Interviewer: The target is a PilZ domain-containing protein from Sphingomonas, with this sequence: MDTHSFGSDRATGGDDDHRHQQRVPIVMRARLRDRHSNKYDVRLLDLSVTGFRAEAHYSLDAGQIVWLAIPGMQGLEATIAWRHGLEIGCSFRQPLYPPVLEHIVKTLGH

The starting minibinder is: LSEAELLTIRFILHVNFHPDDIEEARRLVRRLIRLEPGKAVYREFRAAMDRNPPPEALRPAVYRVFDRARAAQ

Co-folded model of the target and the binder:
């Protein structure tokens, strides 16, 4: 079969094939905004350093750029990576620094 | 959440996503200092930015302060 996988050879370094990609469940109301400033009320389902999943009752498609709004702050830029039914998975433009994710979850997630 | 806690989240996320816009980061820290003038961590954020680091140095400088403050709790 296709054993290609990539591995793009990162450095000669050891075995660090998995890192801080944990998803943290954080169920709360949130808002997405698109490039035309339309606002979409969504339900955030989980958050990770690379992105988030949300439940959205709107026609949001993979490839669209959205900005996730968290209470008290400007939106976090992300691209919708996939949509399955009402659920979307989004990838942040830039990964979160892991302690920042921990702080957000501790401060906002209850 | 207090106004200062929300603004701290906003500041840290701004540095994460927009380290090339150091002027906005400075503005956010000035607001934090006005809200809680005795909080040493805010002055440390300001000191990191007062060195006028390039974008690639701003994030690690700010994260060092952030990590230290979290560990002290």
């Amino acid at each position: 079969m296709d054993t290609h996988s990539f591995g793009s050879d990162r450095a000669t370094g050891g075995d660090d094939d998995h890192r801080h990609q944990q998803r943290v469940p954080i169920v709360m109301r949130a808002r997405l905004r698109d490039r035309h400033s339309n606002k979409y009320d969504v339900r955030l389902l989980d958050l990770s350093v690379t992105g988030f999943r949300a439940e959205a009752h709107y026609s949001l498609d993979a490839g669209q750029i959205v900005w996730l709004a968290i209470p008290g702050m400007q939106g976090l830029e992300a691209t919708i990576a996939w949509r399955h039914g009402l659920e979307i998975g989004c990838s942040f433009r830039q990964p979160l620094y892991p302690p920042v994710l921990e702080h957000i979850v501790k401060t906002l997630g209850h | 959440l207090s106004e200062a806690e929300l603004l701290t989240i906003r500041f840290i996320l701004h540095v994460n996503f927009h380290p090339d816009d150091i002027e906005e980061a400075r503005r956010l820290v000035r607001r934090l200092i006005r809200l809680e003038p005795g909080k040493a961590v805010y002055r440390e954020f300001r000191a990191a930015m007062d060195r006028n680091p390039p974008p690639e140095a701003l994030r690690p400088a700010v994260y060092r302060v952030f990590d230290r403050a979290r560990a002290a709790q």

Designer: Every structure and every effect on binding here is predicted by computation, not measured.

Interviewer: What does L13F do to the binder?

Designer: Leu13, in the binder's first helix, sits among the target's Met73, Leu76, Val100 and Ile104. The mutant scores below the starting design, which remains the running best. No reliable bound structure emerges, but a rigid ring may be too bulky for this hydrophobic spot.

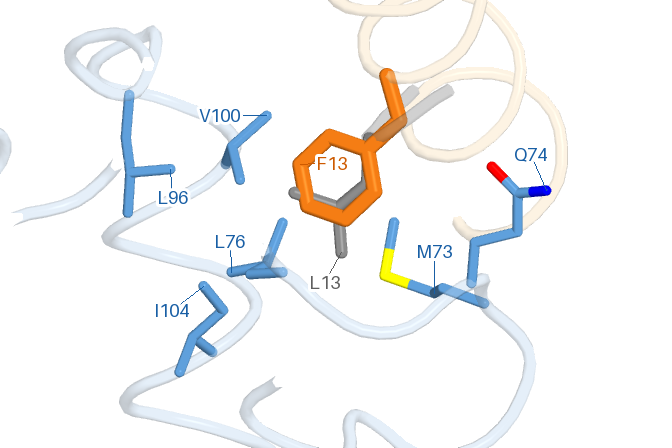
L13F, with the old side chain in gray, the new one in orange, and target residues including Met73, Leu76, Val100 and Ile104 in blue. The close-ups each come from a single predicted structure, whose polar contacts are dashed; the text follows the consensus of the predictions, so the two can differ.

Interviewer: And the same exchange earlier in that helix, L6F?

Designer: Leu6 rests against Pro71 and Gly72 in a target loop. Computed binding goes down, and the binder's placement becomes uncertain. Proline and glycine probably offer too shallow a surface to house the larger ring.

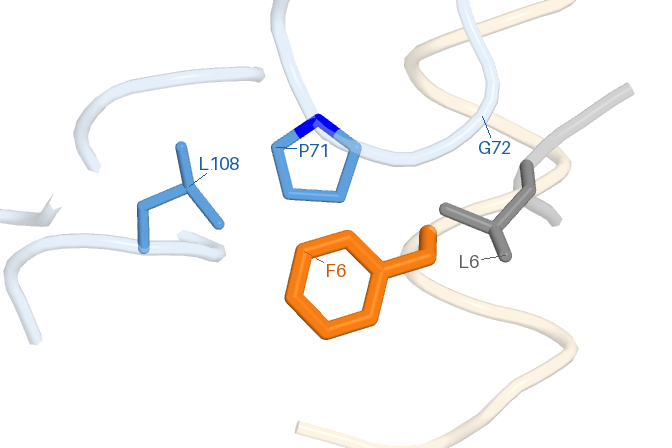
L6F beside target residues Pro71, Gly72 and Leu108.

Interviewer: What about R10D/N16D, both in the first helix?

Designer: Arg10 only grazes the target's Gly72 and Gln74, while Asn16 hydrogen-bonds to the target backbone at Pro95 and Tyr97 and leans on Leu96. The pair scores below the running best, with no dependable pose. Aspartate lacks asparagine's hydrogen-bond donor, a plausible cause, though the charge reversal at position 10 could also matter.

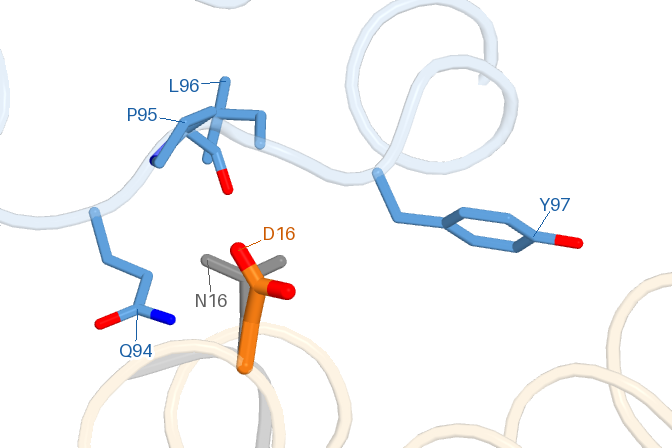
N16D, overlaid on the earlier design's pose, with target residues Pro95, Leu96 and Tyr97.

Interviewer: Histidine can donate a hydrogen bond. How does N16H fare?

Designer: It replaces the amide that holds that same target loop, and computed binding drops. The complex is too uncertain to read, but the ring probably cannot put its nitrogens where the backbone needs a partner.

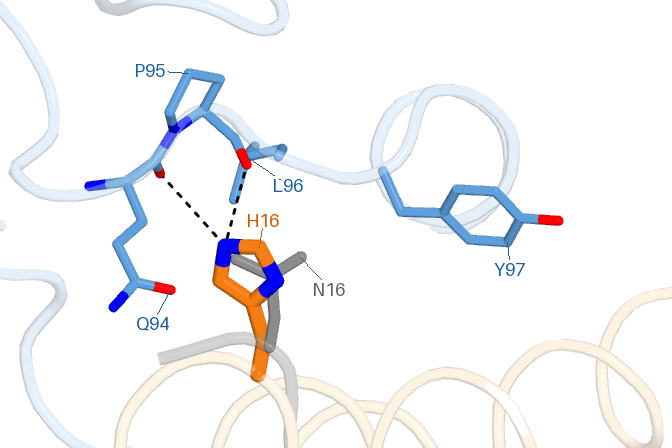
N16H next to the target loop from Gln94 to Tyr97.

Interviewer: What happens in the binder's fourth helix with F66H/D67I?

Designer: Phe66 covers the target's Pro99, Val100 and His103, and Asp67 lies against the target's Tyr97 and hydrogen-bonds to it. This mutant scores below the running best and has no settled placement. One mutation makes a greasy contact more polar and the other removes a hydrogen-bonding group, so either could be responsible.

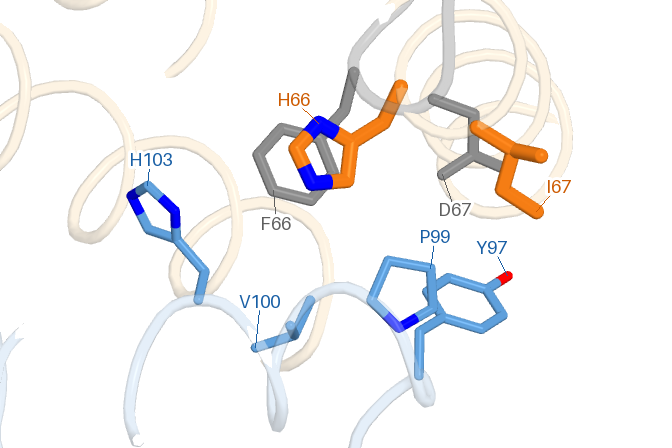
F66H/D67I with target residues Tyr97, Pro99, Val100 and His103.

Interviewer: Back in the first helix, what does F17W give?

Designer: Phe17 touches the target's Leu76, Phe92, Gln94 and Leu96, and its backbone hydrogen-bonds to Arg93. Computed binding falls with tryptophan. Without a trustworthy pose, I can only suggest that the double ring is too large for the space.

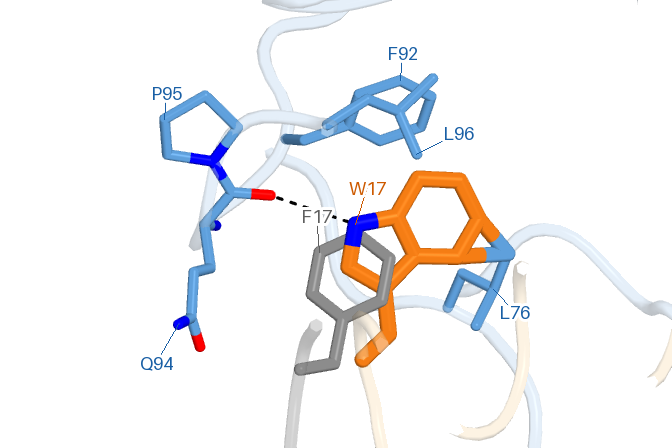
F17W among target residues Leu76, Phe92, Gln94 and Leu96.

Interviewer: And position 67 alone, with D67M?

Designer: That exchanges the aspartate bonded to the target's Tyr97 for a flexible, nonpolar chain. The result scores below the running best. Its contacts are unresolved, but methionine would be a poor partner for a tyrosine hydroxyl.

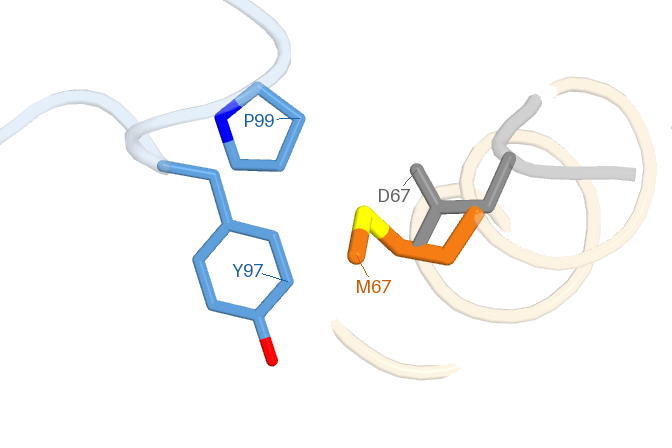
D67M near target residues Tyr97 and Pro99.

Interviewer: How about N16L?

Designer: Leucine is roughly the shape of Asn16, which both touches the target's Leu96 and bonds to the backbone on either side. Computed binding goes down, and no convincing complex is predicted. Shape alone seems insufficient without the polar amide.

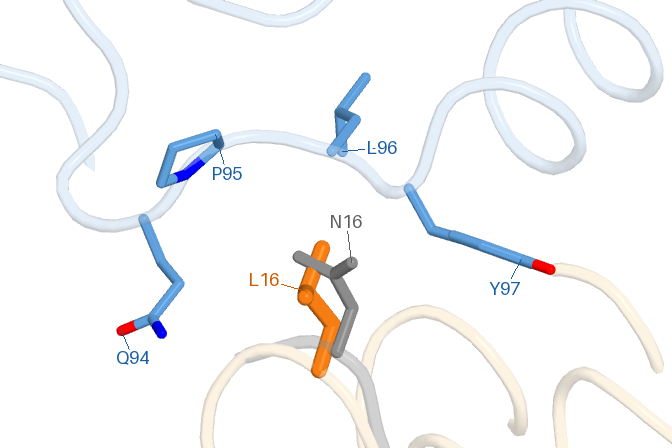
N16L, placed on the earlier design's pose, beside target residues Pro95, Leu96 and Tyr97.

Interviewer: And the smaller N16V?

Designer: This puts a short, branched side chain where asparagine reaches the target's Pro95 and Tyr97. It too scores below the running best, with its position in doubt. Valine's side chain cannot hydrogen-bond either, which is the likely shared problem.

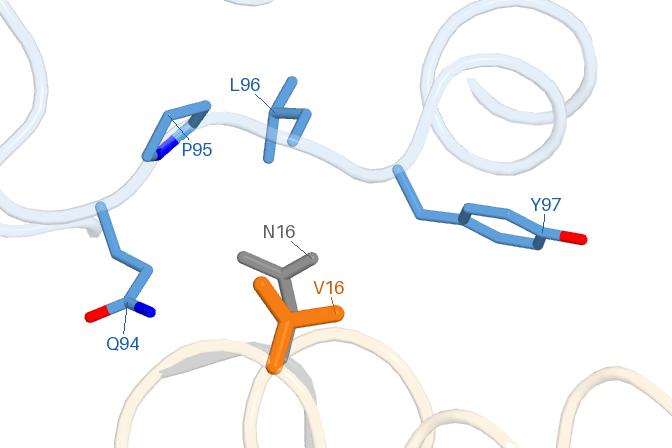
N16V, superimposed on the earlier design's pose, with target residues Gln94 to Tyr97.

Interviewer: What does I9Q do?

Designer: Ile9, in the first helix, nestles against Ile104, Thr107 and Leu108 on a target helix. With glutamine, computed binding declines. There is no firm structure to inspect, but burying an amide against that largely nonpolar surface is probably costly.

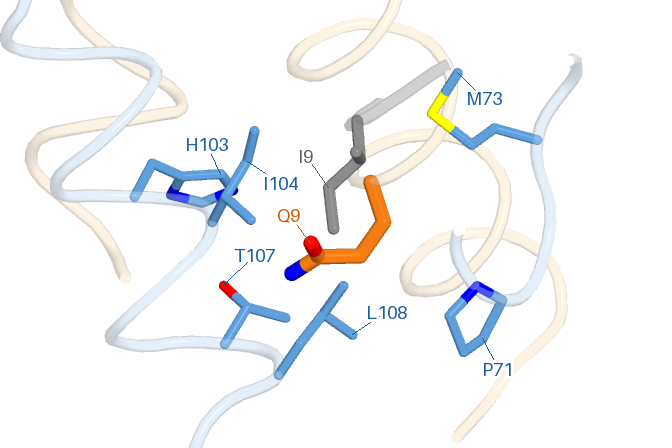
I9Q, laid over the earlier design's pose, with target residues including Ile104, Thr107 and Leu108.

Interviewer: What about an aromatic residue at 67, D67W?

Designer: Again the mutation removes the aspartate that meets the target's Tyr97. The mutant scores below the running best and cannot be placed reliably. Any ring stacking that tryptophan might offer apparently fails to replace the small polar partner.

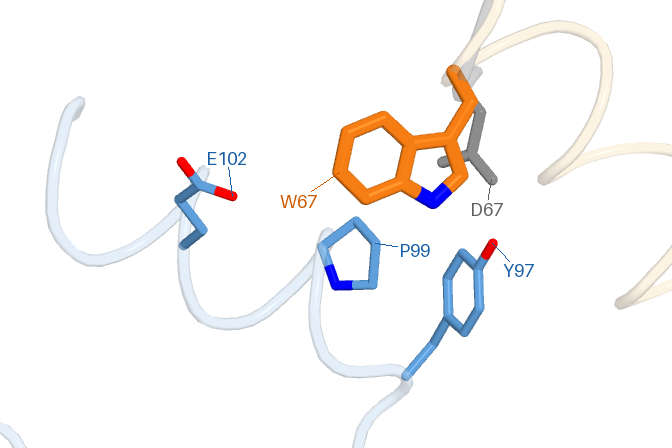
D67W with target residues Tyr97, Pro99 and Glu102.

Interviewer: How does I9L/N16A compare?

Designer: It alters both the isoleucine on the target's Ile104, Thr107 and Leu108 and the asparagine on the target's loop backbone. Computed binding goes down, so the starting design is still the running best. The pose is unclear. Losing the amide would fit the other position 16 mutants, and I9L cannot be judged separately.

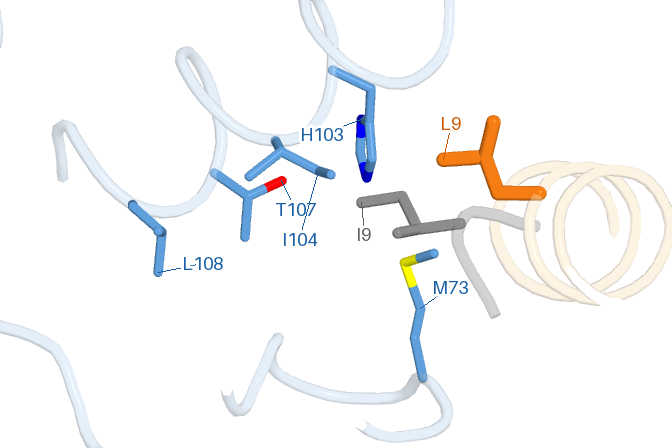
I9L facing target residues including Ile104, Thr107 and Leu108.

Interviewer: What comes of F17Q?

Designer: A slimmer, polar side chain replaces the ring lying against the target's Leu76, Phe92, Gln94 and Leu96. This mutant scores above the start and becomes the running best. Gln17 still touches Leu76 and Gln94 and now hydrogen-bonds to the Gln94 backbone, while the contacts with Phe92, Arg93 and Leu96 disappear. Nearby, the binder's Ile12 and Asn16 gain contact with the target's Tyr97, Leu13 trades the target's Ile104 for Gln74, and Leu1 and Ile9 leave the target's Thr107. The new backbone bond may be worth more than the lost aromatic packing.

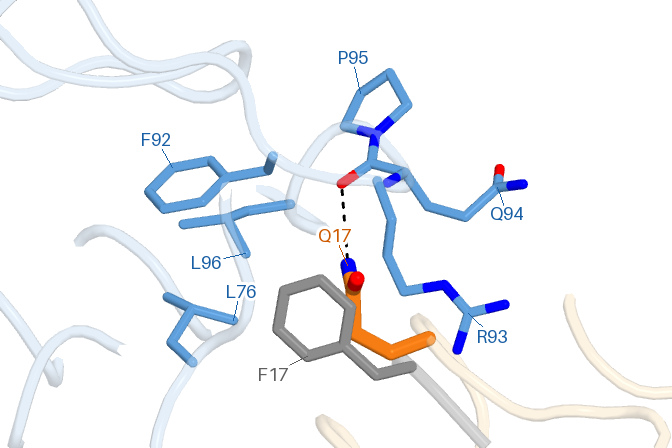
F17Q with target residues Leu76 and Phe92 through Leu96.

Interviewer: With Gln17 carried forward, what does I12L do?

Designer: Ile12, in the first helix, now contacts the target's Tyr97 and Val100. Computed binding goes up, and the mutation is kept. Leu12 holds only Val100, and other contacts with the target's Tyr97 and Gln74 are lost. However, the binder's Leu1 gains the target's Thr107 and Leu108, and Ile9 gains the target's Ile104. Moving the side chain's branch point may let the first helix settle better along the target helix.

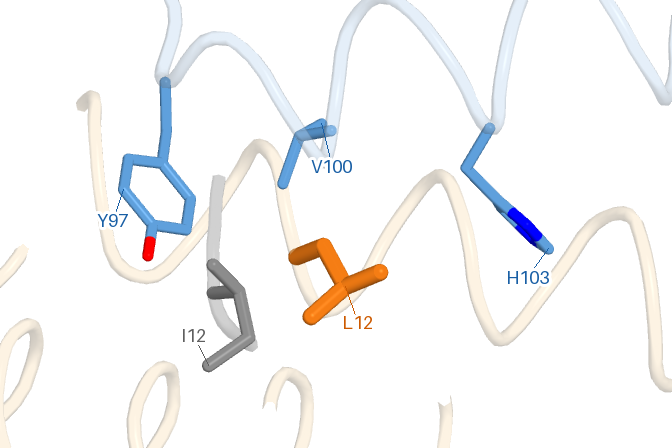
I12L beside target residues Tyr97, Val100 and His103.

Interviewer: And F66I on that background?

Designer: Phe66 spans the target's Pro99, Val100 and His103. The mutant scores far below the running best. Ile66 keeps Pro99 and picks up Tyr97 but loses Val100 and His103, and the binder's Asp67 stops packing against Tyr97. Hydrophobic character alone seems inadequate here without the ring's reach and flat face.

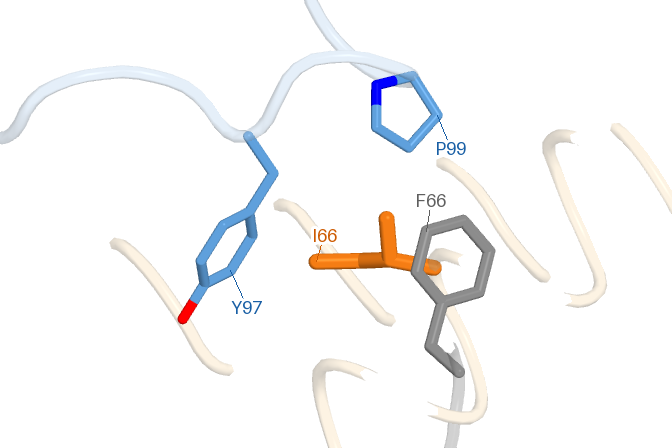
F66I, with the old binder laid onto the new pose, near target residues Tyr97 and Pro99.

Interviewer: What about L6H/F66L?

Designer: In the running best, Leu6 just brushes the target's Pro71, Gly72, Met73 and Leu108, while Phe66 still covers Pro99, Val100 and His103. Computed binding drops sharply. His6 rests on Pro71 and the binder's Leu12 reaches His103, but Leu66 retains only Pro99. The resemblance to F66I points toward the missing ring, although His6 may contribute.

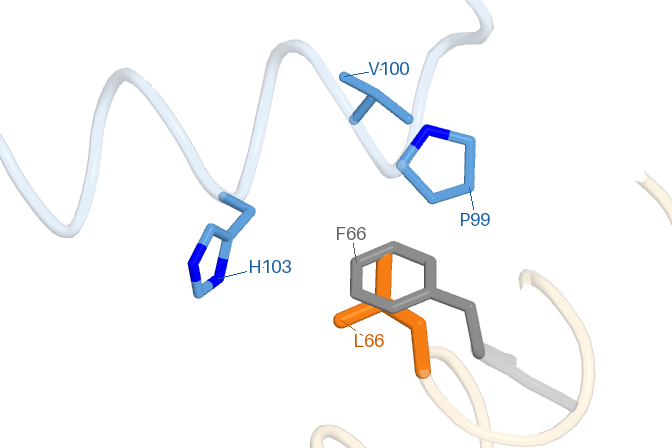
F66L with target residues Pro99, Val100 and His103.

Interviewer: How does L1P/T8R turn out?

Designer: Leu1, in the binder's opening loop, touches the target's Thr107 and Leu108, and Thr8, in the first helix, hardly reaches the target's His103. The pair scores above the running best, and both mutations carry forward. Pro1 keeps only Thr107, and Arg8 still just skims His103. These contacts don't explain the gain, and neither mutation can be credited alone.

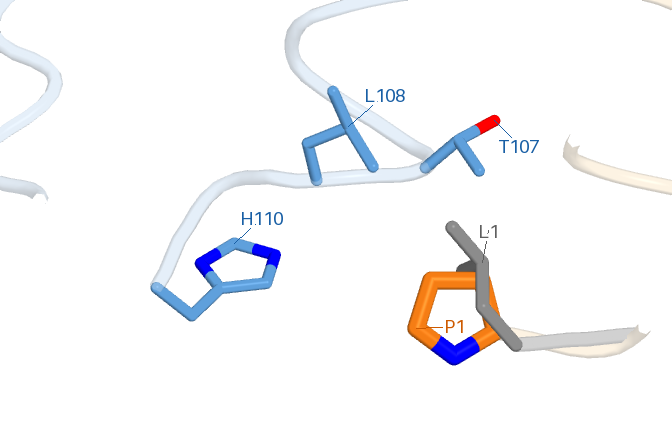
L1P near target residues Thr107, Leu108 and His110.

Interviewer: What happens with R59L/R70A, in the fourth helix?

Designer: Arg59 lies against the target's Gln94 and hydrogen-bonds to it. Arg70 touches the target's Pro99 and forms a salt bridge with Glu102. Computed binding falls steeply, so both arginines stay. Leu59 turns to the target's Tyr97, and Ala70 makes no lasting contact. The binder's Asp67 also lets go of Tyr97, and Phe66 of Val100, although Leu13 and Tyr63 gain the target's Val100 and Pro99, respectively. The arginines' polar links probably help position this helix, but their shares cannot be separated.

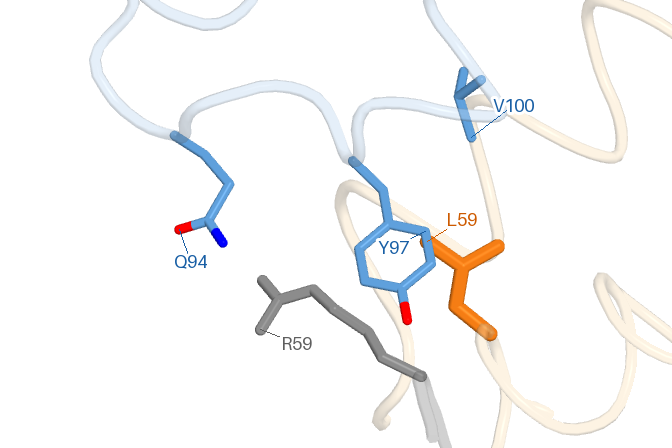
R59L with target residues Gln94, Tyr97 and Val100.

Interviewer: And R8F?

Designer: Arg8 makes only glancing contact with the target's His103. The mutant scores above the running best and takes its place. Phe8 now packs against His103, suggesting that an aromatic face suits the histidine ring better than a flexible, charged chain does.

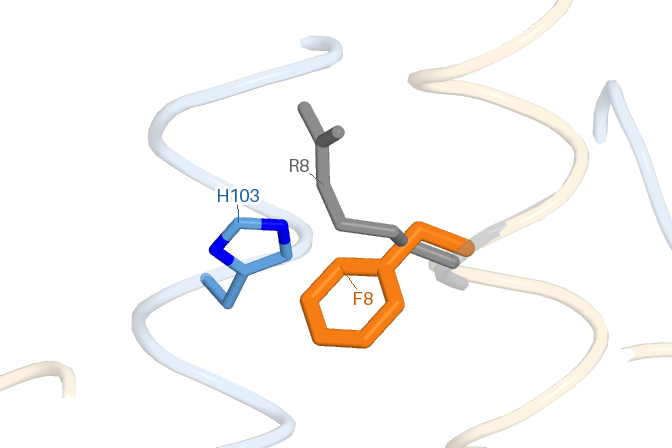
R8F beside target residue His103.

Interviewer: Which design ranks highest overall?

Designer: The one carrying L1P/T8F/I12L/F17Q relative to the start, which it scores far above, with a confidently predicted interface. Its sequence is: PSEAELLFIRFLLHVNQHPDDIEEARRLVRRLIRLEPGKAVYREFRAAMDRNPPPEALRPAVYRVFDRARAAQ

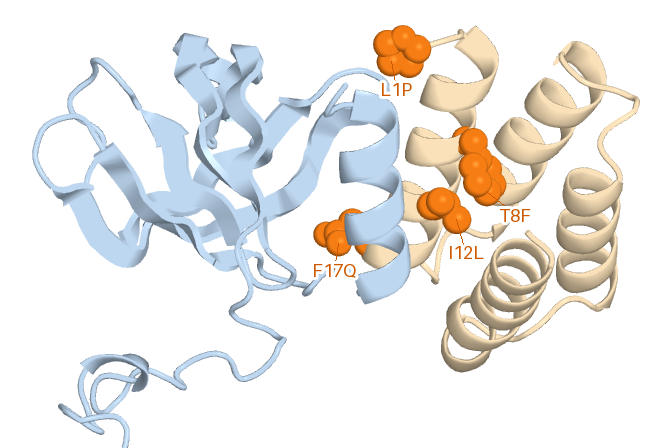
The whole final complex, with the target in pale blue, the binder in pale orange, and side chains that differ from the start as orange spheres.

Interviewer: So what does this target want from a binder?

Designer: The predictions favor a first helix with medium-sized aliphatic side chains along its contact face. The binder's Leu6 meets the target's Pro71 and Gly72, Ile9 meets Ile104, Thr107 and Leu108, Leu12 meets Val100 and His103, and Leu13 meets Met73 and Ile104. Further along, they favor amides, with the binder's Asn16 and Gln17 bonding to the target backbone between Gln94 and Tyr97.

Aromatic rings are favored around the target's His103, supplied by the binder's Phe8 and Phe66, the latter also covering the target's Pro99 and Val100. The rest of the fourth helix adds mostly polar partners: Arg59 for the target's Gln94, Tyr63 and Asp67 for its Tyr97, and Arg70 for its Glu102.

The predictions argue against bigger rings at binder positions 6, 13 and 17, glutamine at 9, aliphatic residues at 66, nonpolar ones at 67, removing Arg59 and Arg70 together, and every tested replacement of Asn16. Many of those mutants lack a reliable pose, so the reasons are less certain than the ranking. Overall, computed binding is best with snug nonpolar packing on the target helix and hydrogen-bonding side chains along the neighboring loop.